# Mutating a minibinder against a bacterial DUF3820 protein

The target is a bacterial protein of the DUF3820 family, possibly a single domain of it.

Target sequence: MATKLLMISFQPQQLKKLATMKMPFGKYAGRVLVDLPEPYVCWFEKKGFPAGELGELMRTLYEIKVNGLEYLLQPLREPPQKPASQRSGKP

Starting binder, 94 residues: GEISRREIERLVRRLLRAYRRRGGFRDRRIRRVFRFIYRQAAGAEGESEESFEAFLSWVEEAARSPNAVEQLVFALEFLEQPGLRDLARLVERL

Predicted structure:
Amino acid sequence: MATKLLMISFQPQQLKKLATMKMPFGKYAGRVLVDLPEPYVCWFEKKGFPAGELGELMRTLYEIKVNGLEYLLQPLREPPQKPASQRSGKP
Amino acid sequence: GEISRREIERLVRRLLRAYRRRGGFRDRRIRRVFRFIYRQAAGAEGESEESFEAFLSWVEEAARSPNAVEQLVFALEFLEQPGLRDLARLVERL
């Protein structure tokens, strides 16, 4: 329905990378891209996205989040794999 | 006192010049400076050689882009003021 236009522009490889690639720098370094907070992704949209594939993926993530299409990512996200010491947020 | 956005941009320009002059990540001092930057963001639990190498790979792509300065500002602007001051000292020794 509302996703038809965006799904035409979203390739499965791109969606899979959103679920596996980690942010290489910044406040959320090490976090998988799909788990980046929406306000942070919106901040990049205002400032300009990072160079290269990272930027391309973050722009796609922005479109997914602002259009309420996160359900497209749900089958690709694994439940958080819990290391014994890591289950809550850290500063 | 505080390091401003313009000062971050100047620091990035100096870092980029040194990076290019010294041959990029083959240079041990350049790698050490970027490891400092990486460690400021990653925290102890986020550190791994794999994630550090991913950061360096992104830096290489950013440094080749037409807006390299703006790209590298992304890596620095989330650092706290003490970290930025320490980074400035490290870059000056390059």
């Amino acid at each position: 329905m509302a996703t038809k236009l965006l799904m035409i522009s979203f390739q499965p490889q791109q969606l899979k990378k959103l679920a596996t690639m980690k942010m290489p720098f910044g406040k959320y370094a090490g976090r998988v891209l799909v788990d980046l907070p929406e306000p942070y992704v919106c901040w990049f949209e205002k400032k300009g996205f990072p160079a290269g594939e990272l930027g391309e993926l973050m722009r796609t993530l922005y479109e997914i989040k602002v259009n309420g299409l996160e359900y497209l990512l749900q089958p690709l996200r694994e439940p958080p794999q819990k290391p014994a010491s890591q289950r809550s947020g850290k500063p | 006192g505080e390091i401003s956005r313009r000062e971050i941009e100047r620091l990035v320009r100096r870092l980029l010049r040194a990076y290019r002059r010294r041959g990029g990540f083959r240079d041990r001092r350049i790698r050490r400076v970027f490891r400092f930057i990486y460690r400021q963001a990653a925290g102890a639990e986020g550190e791994s050689e794999e994630s550090f190498e991913a950061f360096l790979s992104w830096v290489e792509e950013a440094a080749r882009s037409p807006n390299a300065v703006e790209q590298l500002v992304f890596a620095l602007e989330f650092l706290e003021q003490p970290g930025l001051r320490d980074l400035a000292r490290l870059v000056e020794r390059l």

The target's site includes a loop carrying Pro24, Phe25, Gly26 and Lys27, the helical residues Trp43, Phe44 and Lys47, and a second loop from Gly48 to Gly52, with Leu54 nearby. All structures and outcomes here come from computation, not measurement. Each design is compared with the reference, the best design so far, beginning with the starting binder.

## A62M + F78V

Could A62M + F78V boost binding to the target?

Result: No, predicted binding falls sharply, and no reliable pose emerges. The binder's loop residue Phe78 lies against target Gly26, Lys27, Tyr40 and Trp43, a span valine may be too short to cover. Methionine could also crowd target Ala51, which Ala62 in helix 3 just grazes.

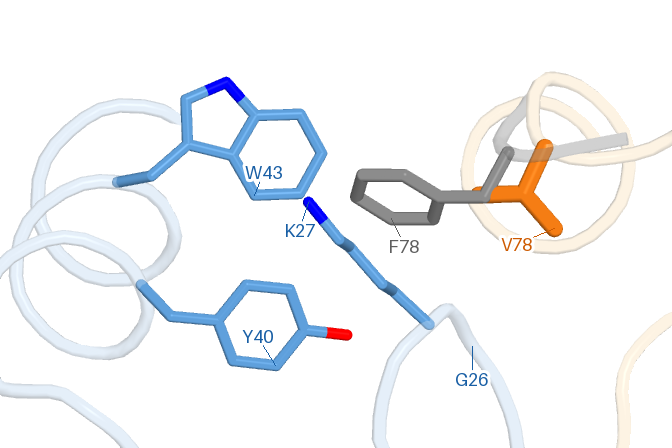
F78V near target Gly26, Lys27, Tyr40 and Trp43, with the old side chain gray, the new one orange and target residues blue. The close-ups each come from a single predicted structure, whose polar contacts are dashed; the text counts only contacts that most of the models share.

## F74Y

Would F74Y tighten or loosen the grip on the target?

Result: Tighten it, the prediction says, and this becomes the reference. In binder helix 4, Phe74 packs against target Phe25, Trp43, Phe44 and Pro50. Tyrosine keeps the three aromatic partners and adds a hydrogen bond to the backbone of target Gly48, presumably through its hydroxyl. That bond seems to outweigh losing the Pro50 contact and the packing of binder Glu77 and Phe78 against Trp43.

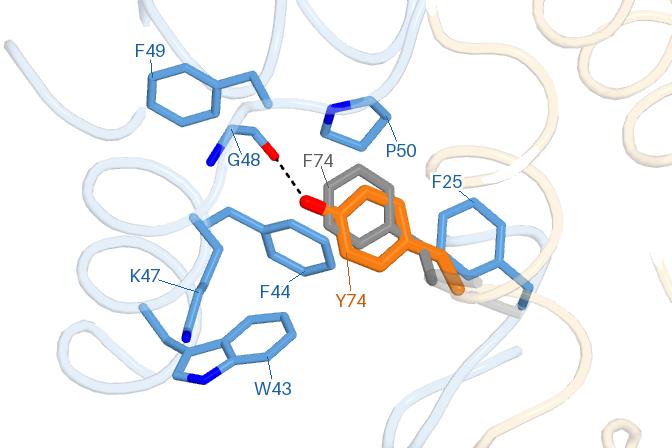
F74Y among target Phe25, Trp43, Phe44 and Gly48.

## Y74H

In which direction does Y74H shift affinity?

Result: Steeply downward in the prediction, with no dependable placement of the binder. Histidine's smaller, more polar ring probably neither fills the space among target Phe25, Trp43 and Phe44 nor reaches Gly48.

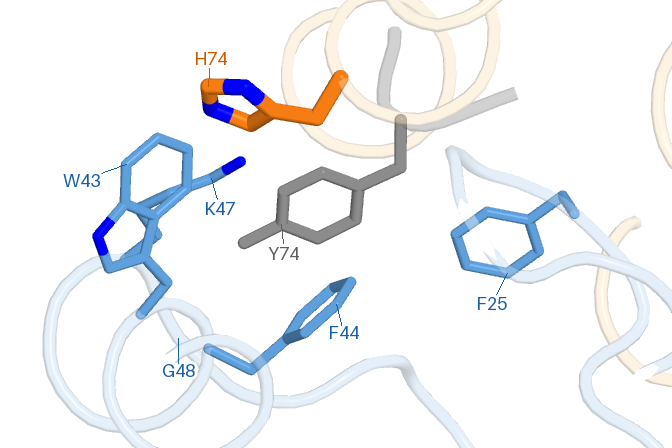
Y74H beside target Phe25, Trp43, Phe44 and Gly48.

## Q71I

Is the Q71I variant a poorer binder than the reference?

Result: Yes, it is expected to be far poorer, and its pose is uncertain. Gln71, in binder helix 4, hydrogen-bonds to the backbone of target Phe49 and Ala51 while resting against Pro50 and Ala51. Isoleucine's side chain cannot form such bonds, likely leaving those backbone groups without a partner.

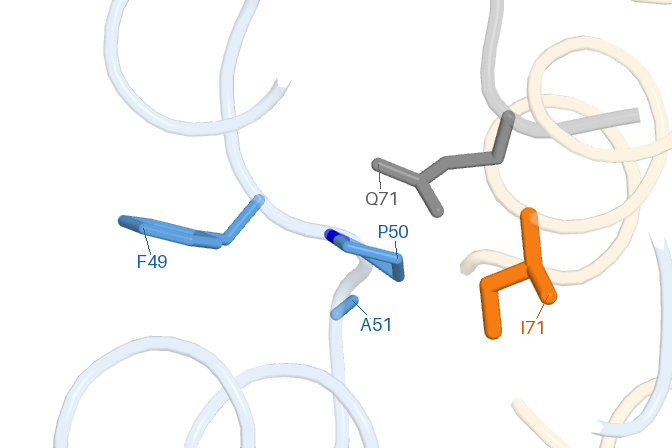
Q71I beside target Phe49, Pro50 and Ala51.

## Y74N

How does Y74N affect recognition of the target?

Result: Predicted recognition suffers badly, leaving no credible pose. Asparagine can form hydrogen bonds, but it is short and has no ring. Polarity alone apparently cannot replace tyrosine's fit against the target's aromatic cluster.

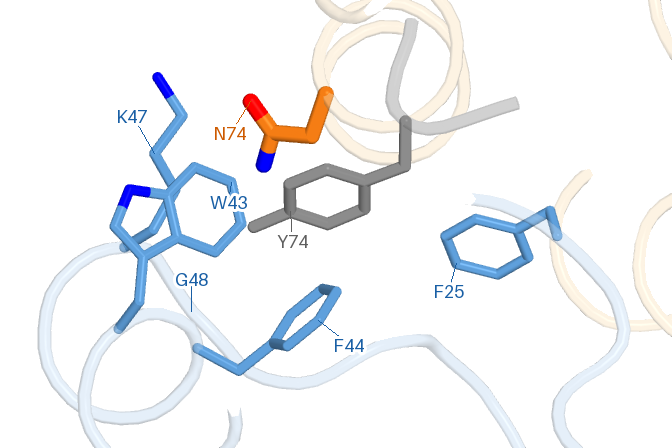
Y74N near target Phe25, Trp43, Phe44 and Gly48.

## A41I + A62H

Is A41I + A62H bad news for binding?

Result: Yes, very bad news for modelled binding, with no trustworthy pose. The binder's Ala41, in helix 2, brushes target Ala29, and its Ala62 brushes target Ala51. Either larger replacement might hold the surfaces apart.

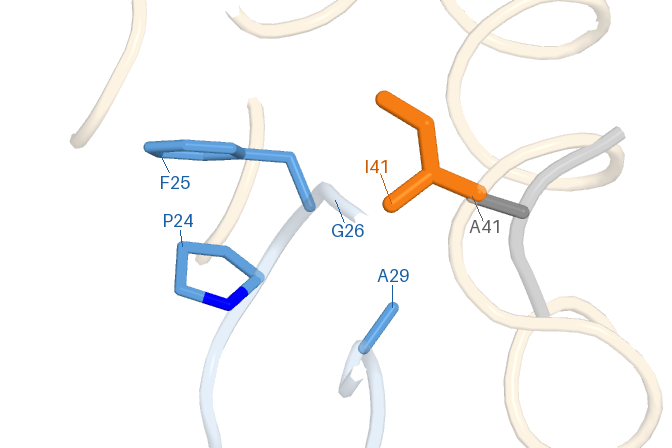
A41I, laid onto the earlier design's pose, near target Phe25, Gly26 and Ala29.

## E77D

Could E77D strengthen binding?

Result: No, predicted binding stays about level, so the reference keeps Glu77. This helix 4 position makes only glancing contact with target Trp43 before and after. Aspartate preserves the negative charge, and the lost length seems to matter little.

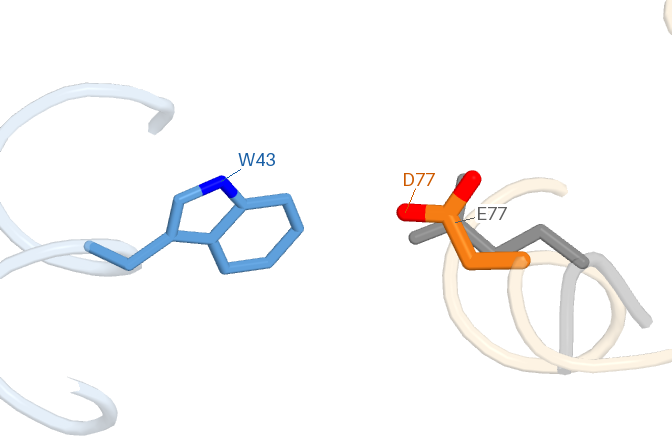
E77D beside target Trp43.

## E77Y

Would E77Y tighten or loosen the binder's hold?

Result: Loosen it, according to the prediction. Tyrosine packs against target Trp43, which glutamate only skims, and binder Tyr74 gains a hydrogen bond to the backbone of target Lys47. These added contacts do not explain the decline, though losing the negative charge might.

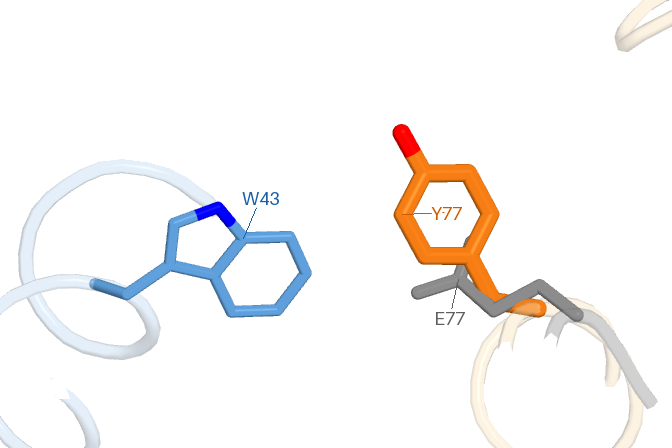
E77Y beside target Trp43.

## Y38H + A75R

Which way does Y38H + A75R move affinity?

Result: Computed affinity drops far, and the binder finds no convincing position. Its Tyr38, in helix 2, lightly touches target Pro24, and its Ala75, in helix 4, lightly touches target Phe25. A long, charged arginine may suit that nonpolar spot poorly, but Y38H could also contribute.

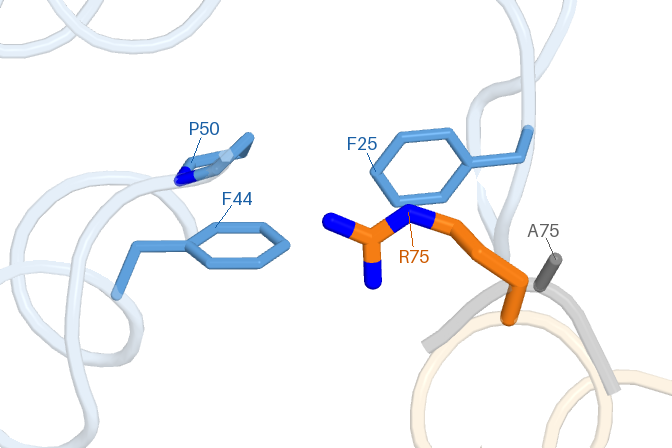
A75R, laid onto the earlier design's pose, near target Phe25, Phe44 and Pro50.

## W58R + E61K

Does W58R + E61K make a poorer binder than the reference?

Result: Yes, a much poorer one is predicted, without a reliable pose. In binder helix 3, Trp58 covers target Phe25, Pro50 and Leu54 and hydrogen-bonds to the Ala51 backbone. Binder Glu61 lies against target Gly52 and bonds to the Glu53 backbone. Putting a charge on a hydrophobic patch and reversing a neighbouring charge are both plausible causes.

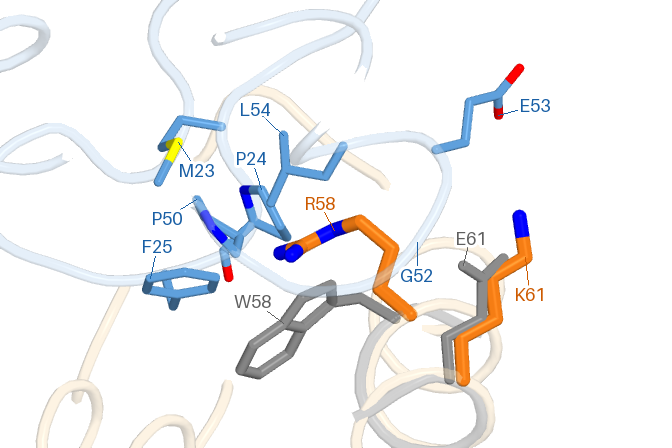
W58R + E61K, laid onto the earlier design's pose, near target Phe25, Pro50, Gly52 and Leu54.

## F55R + E70L

What does F55R + E70L do to recognition?

Result: Recognition is expected to suffer greatly, and the pose is unresolved. Phe55, in binder helix 3, rests on target Pro24 and Phe25, nonpolar rings that probably suit arginine less well. Glu70, in helix 4, only grazes target Lys47, but the effect of leucine there cannot be separated out.

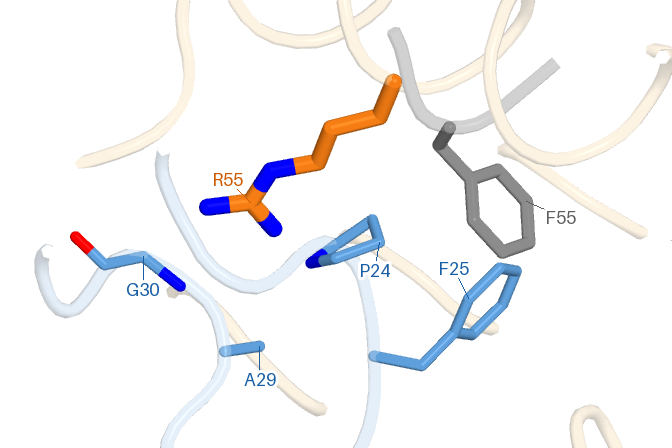
F55R beside target Pro24 and Phe25.

## Y74D

Is Y74D bad news for the interaction?

Result: Yes, predicted binding collapses, and no pose is dependable. Aspartate would put a short, charged group among the target's aromatic rings, and it cannot donate a hydrogen bond to Gly48. Like histidine and asparagine, it suggests that binder position 74 needs a large, mostly nonpolar ring.

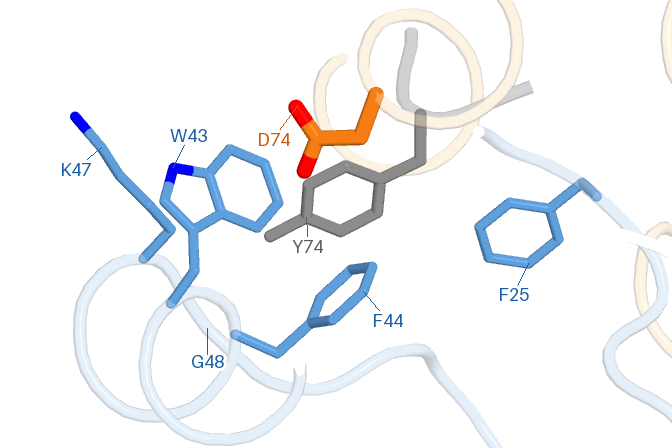
Y74D, laid onto the earlier design's pose, near target Phe25, Trp43, Phe44 and Gly48.

## E70A + E77D

Could E70A + E77D boost binding?

Result: Yes, predicted binding improves, and both mutations join F74Y in the new reference. Binder position 70 gives up its faint contact with target Lys47, while position 77 still skims target Trp43. Since E77D alone is neutral, the gain points to E70A, by itself or in combination. The contacts offer no explanation, although alanine's preference for helices could steady helix 4.

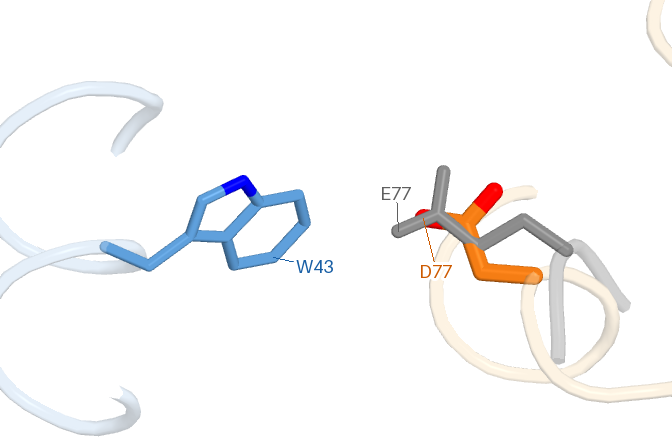
E77D beside target Trp43, with the old binder laid onto the new pose.

## D77N

Would D77N tighten or loosen the grip?

Result: Loosen it greatly in the model, and the binder shifts position. Asparagine is about the size of aspartate and grazes target Trp43 just as lightly, but it is uncharged. Together with E77Y, this suggests that negative charge matters here, even though no salt bridge appears at this position.

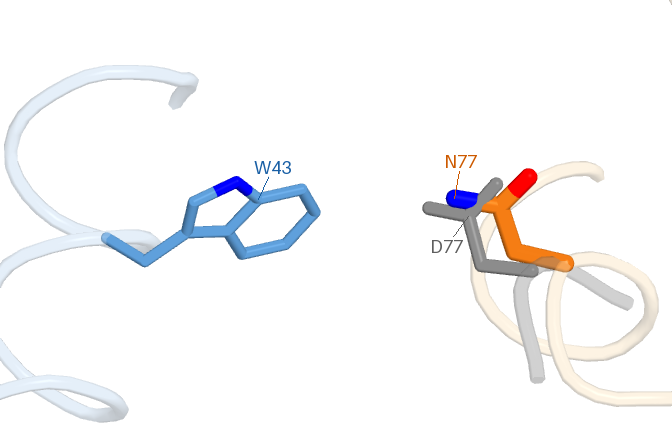
D77N beside target Trp43.

## A41S + A62S

In which direction does A41S + A62S shift affinity?

Result: Sharply downward, as computed, with no credible pose. Binder Ala41 brushes target Gly26 and Ala29, and binder Ala62 brushes target Ala51. Serine adds little bulk, so crowding seems an incomplete explanation. Its polarity or weaker helix preference may hurt at either position.

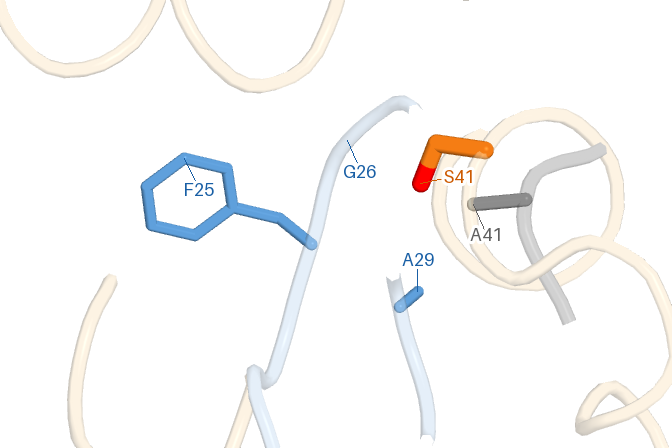
A41S, laid onto the earlier design's pose, near target Phe25, Gly26 and Ala29.

## E61A + A75L

Is the E61A + A75L variant a poorer binder than the reference?

Result: Yes, far poorer by prediction, and the pose moves. Binder position 61 loses its contact with target Gly52, while Leu75 presses on target Phe25, which alanine only grazes. Binder Ala41 gains a backbone hydrogen bond with target Gly26, and Tyr74 gains packing against target Lys47 and Gly48.

However, binder Phe55 leaves Phe25, and Trp58 loses both its Pro50 contact and its bond to Ala51. The new contacts appear to come at the expense of helix 3, though either mutation could drive the shift.

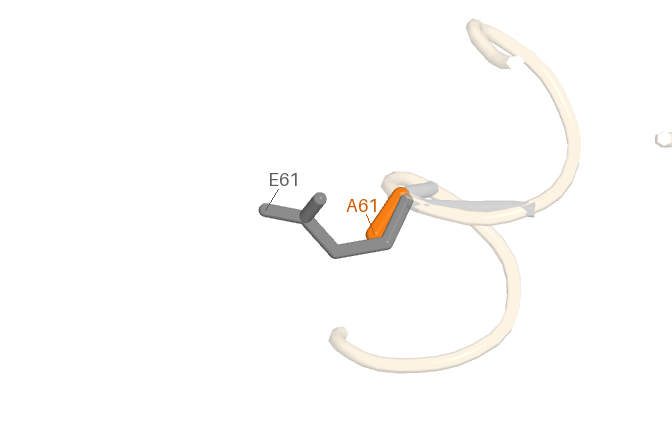
E61A, with the old binder laid onto the new pose and no target residue close enough to be drawn.

## Q71T

How does Q71T affect recognition of the target?

Result: Modelled recognition suffers severely, and the binder's placement is uncertain. Threonine is polar but probably too short to reach the backbone of target Phe49 and Ala51 as glutamine does. Like isoleucine, it also branches near the backbone, which may suit the helix poorly.

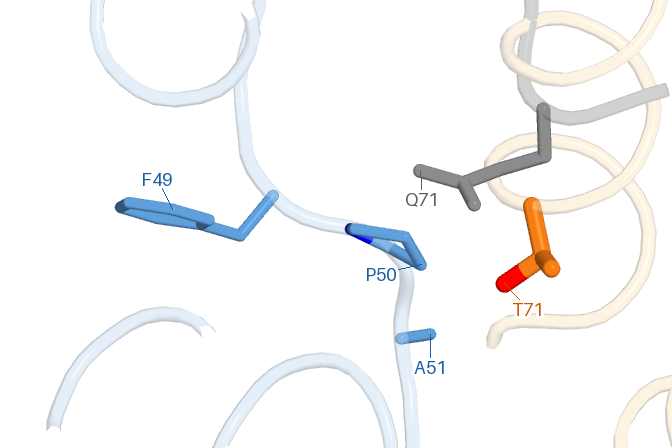
Q71T beside target Phe49, Pro50 and Ala51.

## E70A + F74Y + E77D

The best design carries these three mutations. It is predicted to bind far better than the starting binder, with a confidently modelled interface.

Final sequence: GEISRREIERLVRRLLRAYRRRGGFRDRRIRRVFRFIYRQAAGAEGESEESFEAFLSWVEEAARSPNAVAQLVYALDFLEQPGLRDLARLVERL

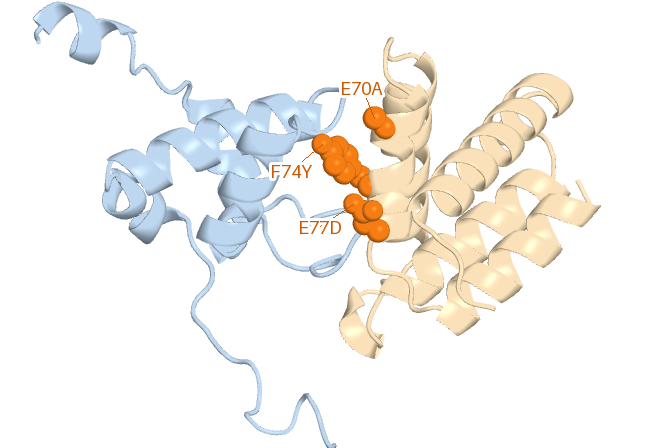
The final complex, with the target pale blue, the binder pale orange and side chains that differ from the start as orange spheres.

## What this target wants from a binder

The predictions favor aromatic side chains around target Phe25, paired with hydrogen bonds to the target's backbone. Binder Tyr74 does both, packing against Phe25, Trp43 and Phe44 and, in the final design, bonding to Lys47 and Gly48. Binder Gln71 supplies a long polar side chain for the backbone of target Phe49 and Ala51.

Binder Phe55 and Trp58 cover target Pro24 and Phe25, with Trp58 extending to Pro50, Ala51 and Leu54. Binder Phe78 meets target Gly26 and Lys27, and Glu61 meets Gly52. These four are mutated only in pairs, so their individual importance is less certain. Binder Glu45 also forms a salt bridge with target Lys82, whose value is untested.

At the binder's margins, the predictions favor an acid at 77, alanine over glutamate at 70 and, on paired evidence only, keeping alanine at 41, 62 and 75. They argue against smaller polar residues at 74, short branched ones at 71 and, more tentatively, arginine on the hydrophobic patch or extra packing that displaces helix 3.